Biochemist: The target is a bacterial cupin domain-containing protein: MNEKLLEIREFTGLGYQPLIDFGAWRVAILRYIDDLIPARIDQVERHNETDEVFVLIEGQAVLFLGEGGDTVTALHPQVMEPKKMYNVKRGVWHCAVLSRDASILIVENCDTGTANSDYWTLTAEMRQQIVETAHAEQPEWWG

The starting minibinder is: MRDFTDAEVQAYAAAFRQGDRDERLRILKYVSTGKDVDPDAAPETAAESARRSKLYKRLALRLAAIGVDVHRI

The two are predicted to dock like this:
């Protein structure tokens, strides 16, 4: 197929991969990487100039939305379901835990990166909450 | 609050490329507090967490400048 007529993109690797940019928006695939399993998740991030849409394509995932301003004071879990769009609002702290076979479609502004994002290292208590929440859903999903 | 030295940025980048989470956490703890990781230490205060997060943002920008993208999600 001529790329000028139809752009086809696939990602079967690890972690976050931008695939298609057009105008202001980007479509990426987020896949499993060791930092995103319940036992190893250690930070949240926020993007201050974009919403971020998540759609579960394959596997299992739990989104965690962080409450707070400069600090994260609570985590709110959201188990992802097929056929739903989850729009994380601009400036909202978030992270996700993924099963090894998970693939998630992501849409956000194409200029999203370190310059317009912030990061927060989770406390031991919040990491434990993530582990307990993930295991309460389906312990076998996370390996 | 001190910043990362060039050597510490390179050490963090190497740990990141190797997937060495413990070394990344050790480096960040050491730069932010002057102490090694101590499982018996008192919990971090809100002010200490805020300082570490700002320090991490500066590190992330310096890592991007040497081709390491910490964007995960």
């Amino acid at each position: 197929m001529n790329e000028k007529l139809l752009e086809i993109r696939e990602f079967t690797g690890l972690g976050y991969q931008p695939l298609i940019d057009f105008g202001a928006w980007r479509v990426a695939i987020l896949r499993y990487i060791d930092d995103l399993i319940p036992a190893r998740i250690d930070q949240v991030e926020r993007h201050n100039e974009t919403d971020e849409v998540f759609v579960l394509i394959e596997g299992q995932a739990v989104l965690f939305l962080g409450e707070g301003g400069d600090t994260v004071t609570a985590l709110h879990p959201q188990v992802m379901e097929p056929k739903k769009m989850y729009n994380v609002k601009r400036g909202v702290w978030h992270c996700a835990v993924l099963s090894r076979d998970a693939s998630i479609l992501i849409v956000e502004n194409c200029d999203t990166g370190t310059a317009n994002s912030d990061y927060w290292t989770l406390t031991a208590e919040m990491r434990q909450q993530i582990v307990e929440t993930a295991h309460a859903e389906q312990p076998e999903w996370w390996g | 609050m001190r910043d990362f030295t060039d050597a510490e940025v390179q050490a963090y980048a190497a740990a990141f490329r190797q997937g060495d989470r413990d070394e990344r956490l050790r480096i960040l703890k050491y730069v932010s507090t002057g102490k090694d990781v101590d499982p018996d230490a008192a919990p971090e205060t809100a002010a200490e967490s805020a300082r570490r997060s700002k320090l991490y943002k500066r590190l992330a920008l310096r890592l991007a400048a040497i081709g390491v993208d910490v964007h995960r999600i």

Structural biologist: Every structure and outcome here is a computed prediction, with no assay behind it.

Biochemist: The first trial is Arg52Asn + Ser53Val, in the binder's third helix. What happens?

Structural biologist: Arg52 rests against target Thr121 and hydrogen-bonds to its backbone, while binder Ser53 lies on target Trp120. The variant is a much poorer predicted binder, with no reliable placement on the target. Asparagine may be too short, or branched valine may suit the helix badly, but the effects cannot be separated.

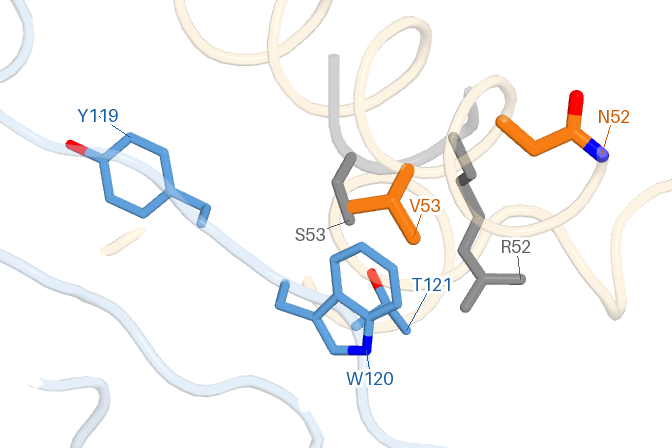
Arg52Asn + Ser53Val overlaid on the earlier pose near target Tyr119, Trp120 and Thr121, with old side chains gray, new ones orange and target residues blue. Each close-up shows one of several predicted models, with close polar atoms joined by dashes; the text goes by what most predictions agree on, which may be fewer bonds.

Biochemist: What about Ala60Val, further along that helix?

Structural biologist: Ala60 sits against target Tyr119. Valine makes a poorer predicted binder, and its docking is uncertain. The helix probably lies too close to the target here to welcome extra bulk.

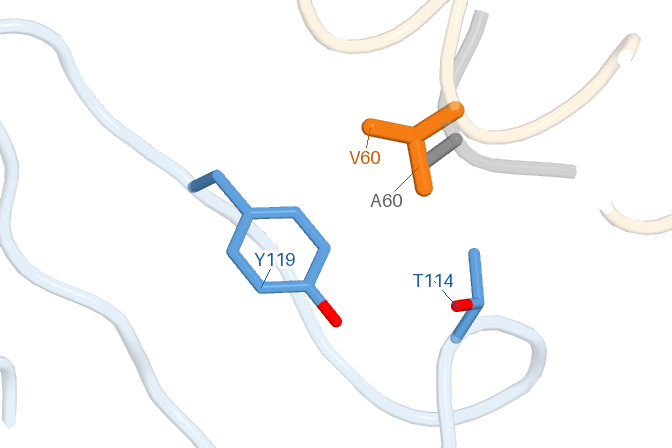
Ala60Val beside target Thr114 and Tyr119.

Biochemist: How does Arg21Met + His71Trp fare?

Structural biologist: Arg21, in the binder's second helix, hydrogen-bonds to the backbone of target Arg40 and forms a salt bridge with target Asp42. His71, in the binder's tail, touches target Tyr16. This is a far poorer predicted binder, without a dependable bound structure. Losing the charge pair or crowding the tail could each be responsible.

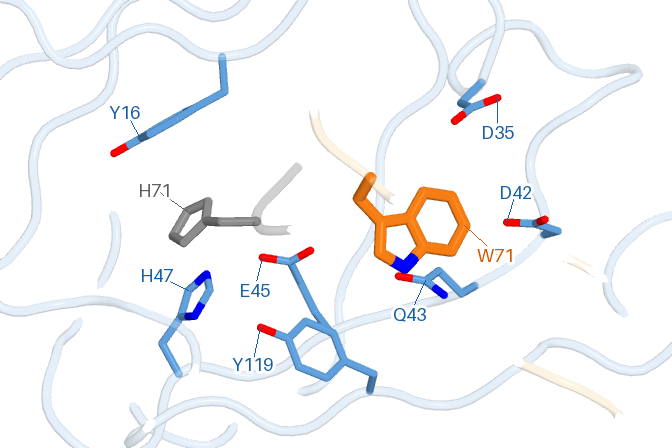
His71Trp overlaid on the earlier pose near target Tyr16, Glu45 and His47.

Biochemist: And Arg24His + Lys57Glu + Ala64Ser?

Structural biologist: Binder Arg24, in the second helix, pairs with target Asp35. In the third, Lys57 engages target Asp118 and the Ser117 backbone, and Ala64 grazes target Thr114. The result is a much poorer predicted binder that cannot be placed with confidence. Plausibly, the target's aspartates need their positive partners, and glutamate would repel Asp118, though no mutation is isolated.

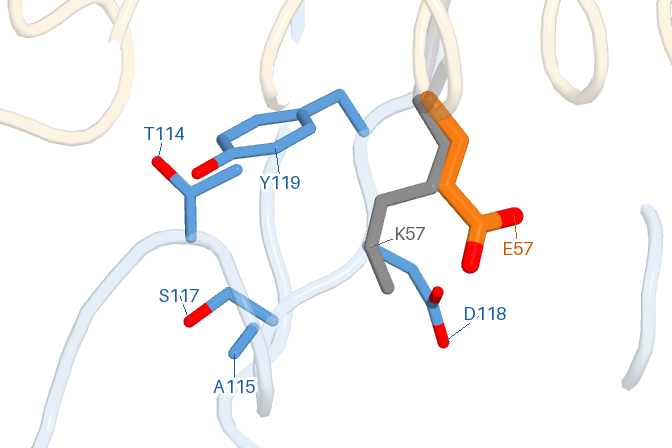
Lys57Glu overlaid on the earlier pose near target Ser117 and Asp118.

Biochemist: What does Ser53Phe + Ile73Gln do?

Structural biologist: Ser53 touches target Trp120. Ile73, the binder's last residue, occupies a pocket of target Leu30, Glu45, Phe54, His94, Cys95 and Ala96, its backbone hydrogen-bonding to Glu45 and His47. The pair gives a far poorer predicted binder with no trustworthy pose. Phenylalanine may be too large, or glutamine too polar.

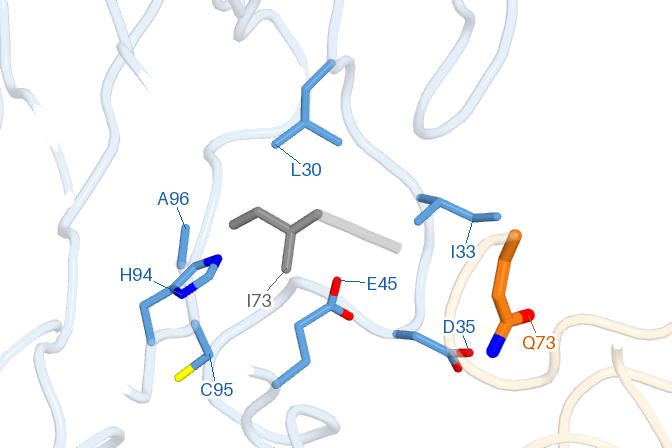
Ile73Gln overlaid on the earlier pose near target Leu30, His94 and Ala96.

Biochemist: And Ile73Glu alone?

Structural biologist: Replacing that pocket-bound isoleucine yields a much poorer predicted binder, again with unclear geometry. Burying a carboxylate beside target Leu30, Phe54 and the acidic Glu45 is likely to be costly.

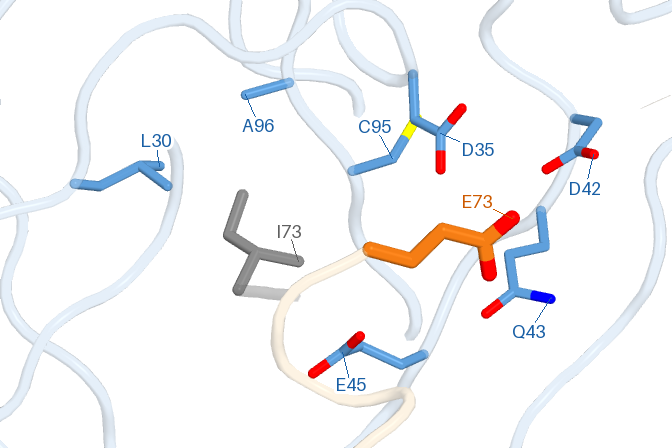
Ile73Glu overlaid on the earlier pose near target Leu30, Glu45 and Cys95.

Biochemist: What comes of Ala50Ile + Ile73Arg?

Structural biologist: Ala50, in the binder's third helix, leans on target Trp120, and Ile73 fills the pocket. This variant is a poorer predicted binder whose contacts remain uncertain. That fits a pocket preferring nonpolar side chains, although Ala50Ile may contribute.

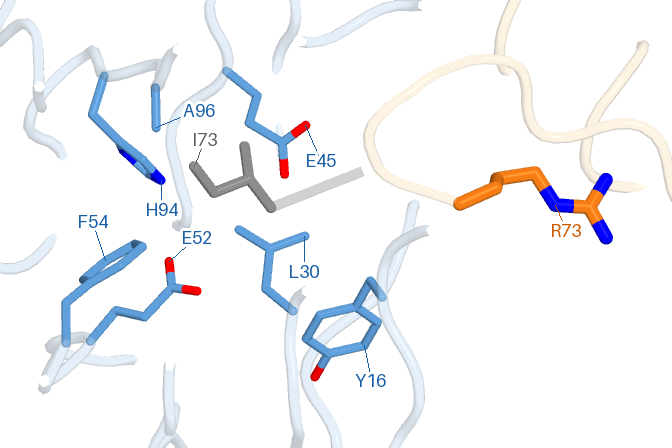
Ile73Arg overlaid on the earlier pose near target Glu45, Glu52 and Phe54.

Biochemist: How about Asp69Glu + Val70Pro + His71Arg, all in the tail?

Structural biologist: Asp69 skims target Thr114, Val70 touches target Tyr119, and His71 meets target Tyr16. Together the mutations make a better predicted binder, which becomes the parent sequence.

Glu69 now hydrogen-bonds to target Thr114, which Pro70 only brushes. Arg71 hydrogen-bonds to target Tyr16 and His47 and forms salt bridges with target Glu45, Glu52 and Glu108. It also comes near the positive target Arg26, and binder Arg72 loses its bridge to target Asp35. Putting a positive charge among the glutamates is a likely benefit, but the credit belongs to the set.

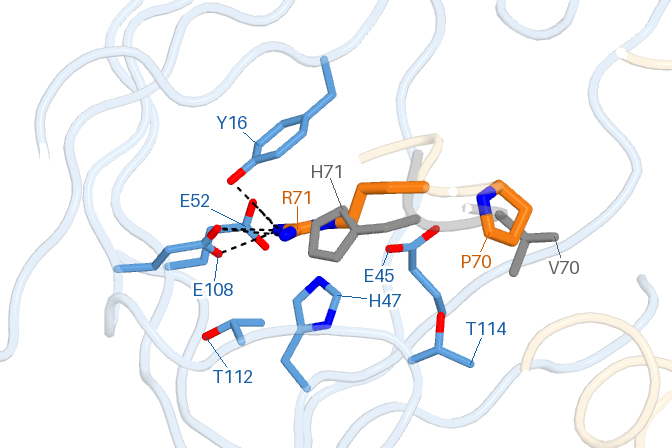
Val70Pro + His71Arg with target Tyr16, Glu45, His47, Glu52 and Glu108.

Biochemist: What happens with Ala7Glu?

Structural biologist: Ala7, in the binder's first helix, has no lasting target contact. Predicted binding is about the same, so the parent sequence stays. Glutamate finds no partner either, presumably being too far away.

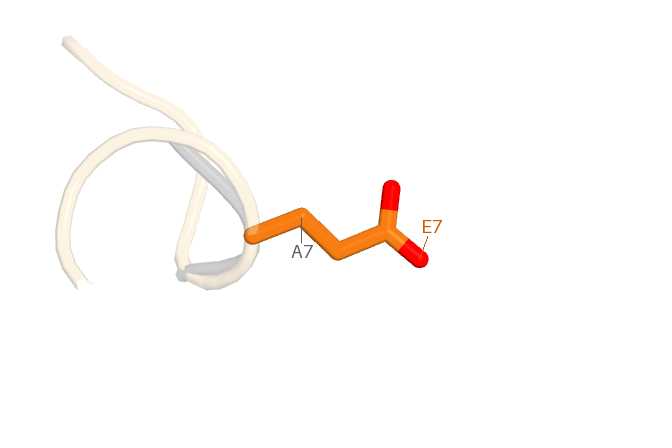
Ala7Glu, with no target residue close enough to draw.

Biochemist: And with Ile73Val?

Structural biologist: Ile73 still sits in the pocket, reaching target Leu30, Phe54 and Ala96. Valine gives a comparable predicted binder and is not carried forward. It loses those contacts but keeps target Glu45, His94 and Cys95, and its backbone bonds to target His47. Binder Arg72 regains target Asp35, while binder Arg71 loses its bridge to target Glu45. A smaller nonpolar residue seems acceptable, perhaps because the tail adjusts.

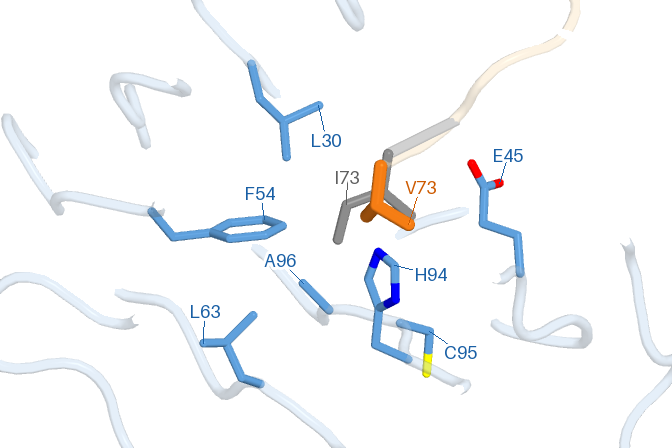
Ile73Val among target Leu30, Glu45, Phe54, His94 and Cys95.

Biochemist: What does Ala50Met do?

Structural biologist: Ala50 lies against target Trp120. The variant is neither a better nor a poorer predicted binder, and alanine stays. Methionine makes only a glancing contact with target Thr71, so its length apparently adds little.

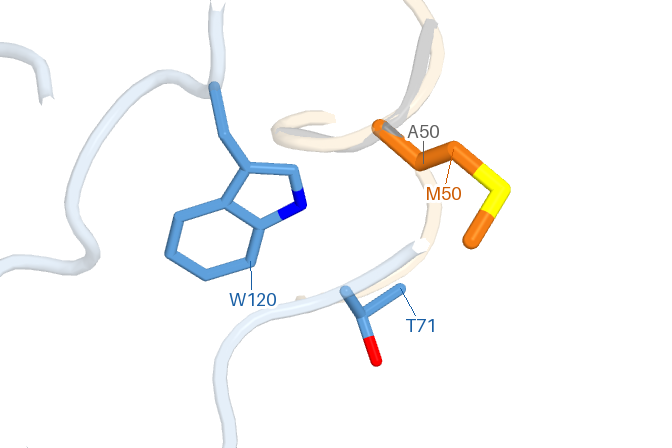
Ala50Met near target Thr71 and Trp120.

Biochemist: How does Ser32Asn + Ala47Glu turn out?

Structural biologist: These binder residues, in the second and third helices respectively, have no steady contact with the target. The variant is a better predicted binder and becomes the parent sequence. Neither new residue engages the target. Elsewhere, binder Ser49 gains contact with target Thr121, binder Ser53 leaves target Trp120, and target Asp42 switches its salt bridge from binder Arg21 to Arg52. The contacts do not clearly explain the gain.

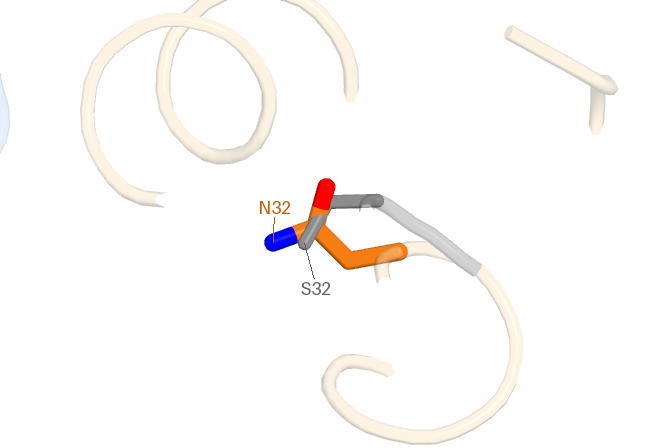
Ser32Asn, with no target residue near enough to show.

Biochemist: What about Tyr56Thr?

Structural biologist: Tyr56, in the binder's third helix, nestles against target Gln43 and Tyr119. Threonine leaves a far poorer predicted binder with no convincing placement. It probably cannot span the surface that the aromatic ring covers.

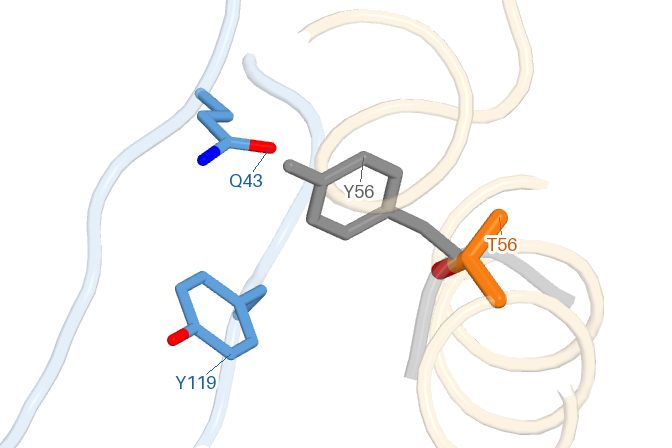
Tyr56Thr beside target Gln43 and Tyr119.

Biochemist: And Arg71His + Arg72Gln + Ile73Val?

Structural biologist: In the parent sequence, Arg71 reaches the target's glutamate cluster, Arg72 pairs with target Asp35, and Ile73 holds the pocket. Predicted binding hardly changes, and the mutations are not kept. His71 now hydrogen-bonds to target Asp35, Gln72 touches target Tyr16 and bonds to target Glu108, and Val73 contacts target Phe54 and Cys95. Binder positions 71 and 72 roughly trade partners, which may compensate for the lost salt bridges.

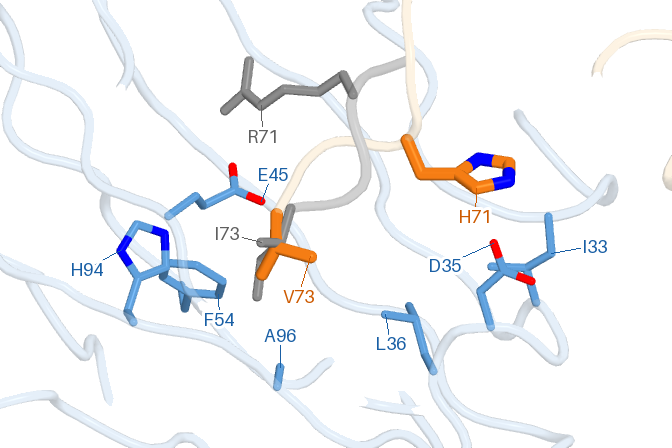
Arg71His + Ile73Val with target Ile33, Asp35, Phe54 and His94.

Biochemist: What follows from Lys57Leu + Glu69Leu?

Structural biologist: Binder Lys57 pairs with target Asp118, lies along target Tyr119 and bonds to the target backbone at Thr114 and Ser117. Binder Glu69 also hydrogen-bonds to Thr114. A much poorer predicted binder results, with its position unresolved. Leucine side chains cannot supply these polar interactions, a likely cause, though either mutation could dominate.

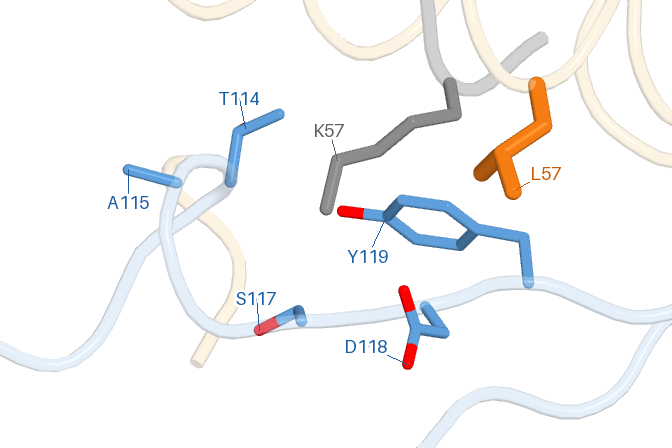
Lys57Leu overlaid on the earlier pose near target Thr114, Ser117 and Asp118.

Biochemist: How does Ala60Leu fare?

Structural biologist: Ala60 now rests on target Thr114. With leucine, the design is a far poorer predicted binder. Leu60 touches both Thr114 and Tyr119 of the target, but binder Ser49 loses target Thr121 and binder Arg52 loses target Asp42. As with valine, the bulk may keep the helix from seating properly, despite the added local contact.

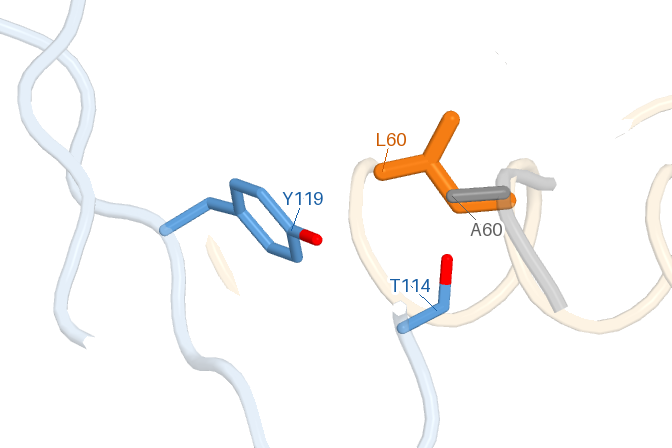
Ala60Leu beside target Thr114 and Tyr119.

Biochemist: What about Tyr56Leu + Leu61Met + Arg71Phe?

Structural biologist: Tyr56 covers target Gln43 and Tyr119, Leu61 on the same helix touches target Thr114 and Ala115, and Arg71 meets the glutamates. This combination is a much poorer predicted binder. Leu56 keeps only Tyr119, Met61 retains the old partners, and Phe71 abandons the acidic cluster for target Gln43 and Tyr119. The changes at 56 and 71 look the likelier causes, but neither is isolated.

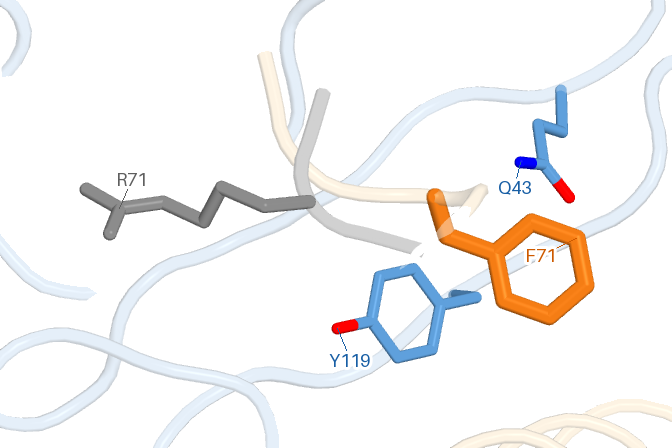
Arg71Phe near target Gln43 and Tyr119, with the old binder overlaid on the new pose.

Biochemist: And Arg52Met?

Structural biologist: Binder Arg52 touches target Thr121 and pairs with target Asp42, but also lies near target Arg127. Methionine makes a far better predicted binder and is kept. It preserves the Thr121 contact without the salt bridge. The backbone of binder Asp40 gains a hydrogen bond to target Arg127, while binder Ser49 and Ser53 lose some interactions with Thr121.

Relief of charge repulsion may help, although binder Arg21 now approaches Arg127. Asparagine also removed the charge in the first trial, so methionine's nonpolar length may matter, or the accompanying Ser53Val may have masked a benefit.

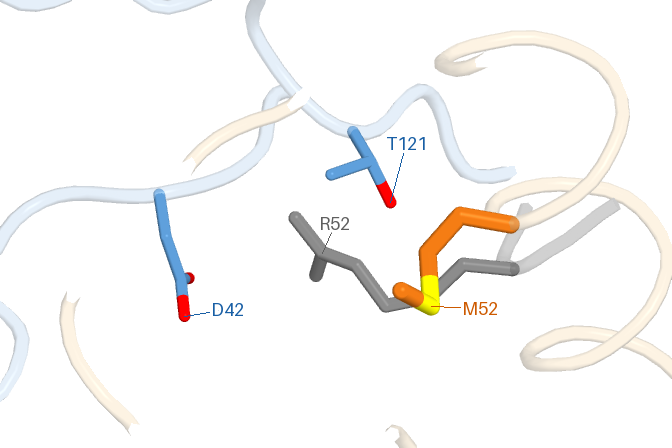
Arg52Met near target Asp42 and Thr121.

Biochemist: Which design is best overall?

Structural biologist: The one carrying Ser32Asn + Ala47Glu + Arg52Met + Asp69Glu + Val70Pro + His71Arg. It is a far better predicted binder than the start, with a confidently modelled interface.

Its sequence is: MRDFTDAEVQAYAAAFRQGDRDERLRILKYVNTGKDVDPDAAPETAEESARMSKLYKRLALRLAAIGVEPRRI

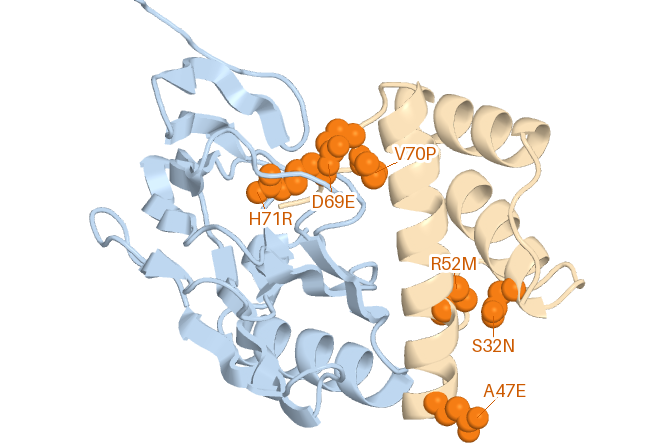
The final complex, with the target pale blue, the binder pale orange and side chains that differ from the start as orange spheres.

Biochemist: What does this target want from a binder?

Structural biologist: The predictions favor a tail that enters the pocket and a helix lying along target Thr114 to Thr121. In the binder's tail, they favor nonpolar isoleucine or valine at 73, preceded by polar residues that reach the target's acidic groups. Arg71 serves there, alongside Glu69 and Pro70, though a rearranged tail with His71 and Gln72 does about as well.

On the binder's helix, they favor methionine at 52, tyrosine at 56 and a small alanine at 60. Ser53 against target Trp120, Lys57 against target Asp118, and binder Arg21 and Arg24 also look worth keeping, although that evidence comes from combined mutations.

They disfavor a charged or polar residue at 73, a short side chain at 56, bulk at 60 and, less certainly, a large hydrophobic ring at 71.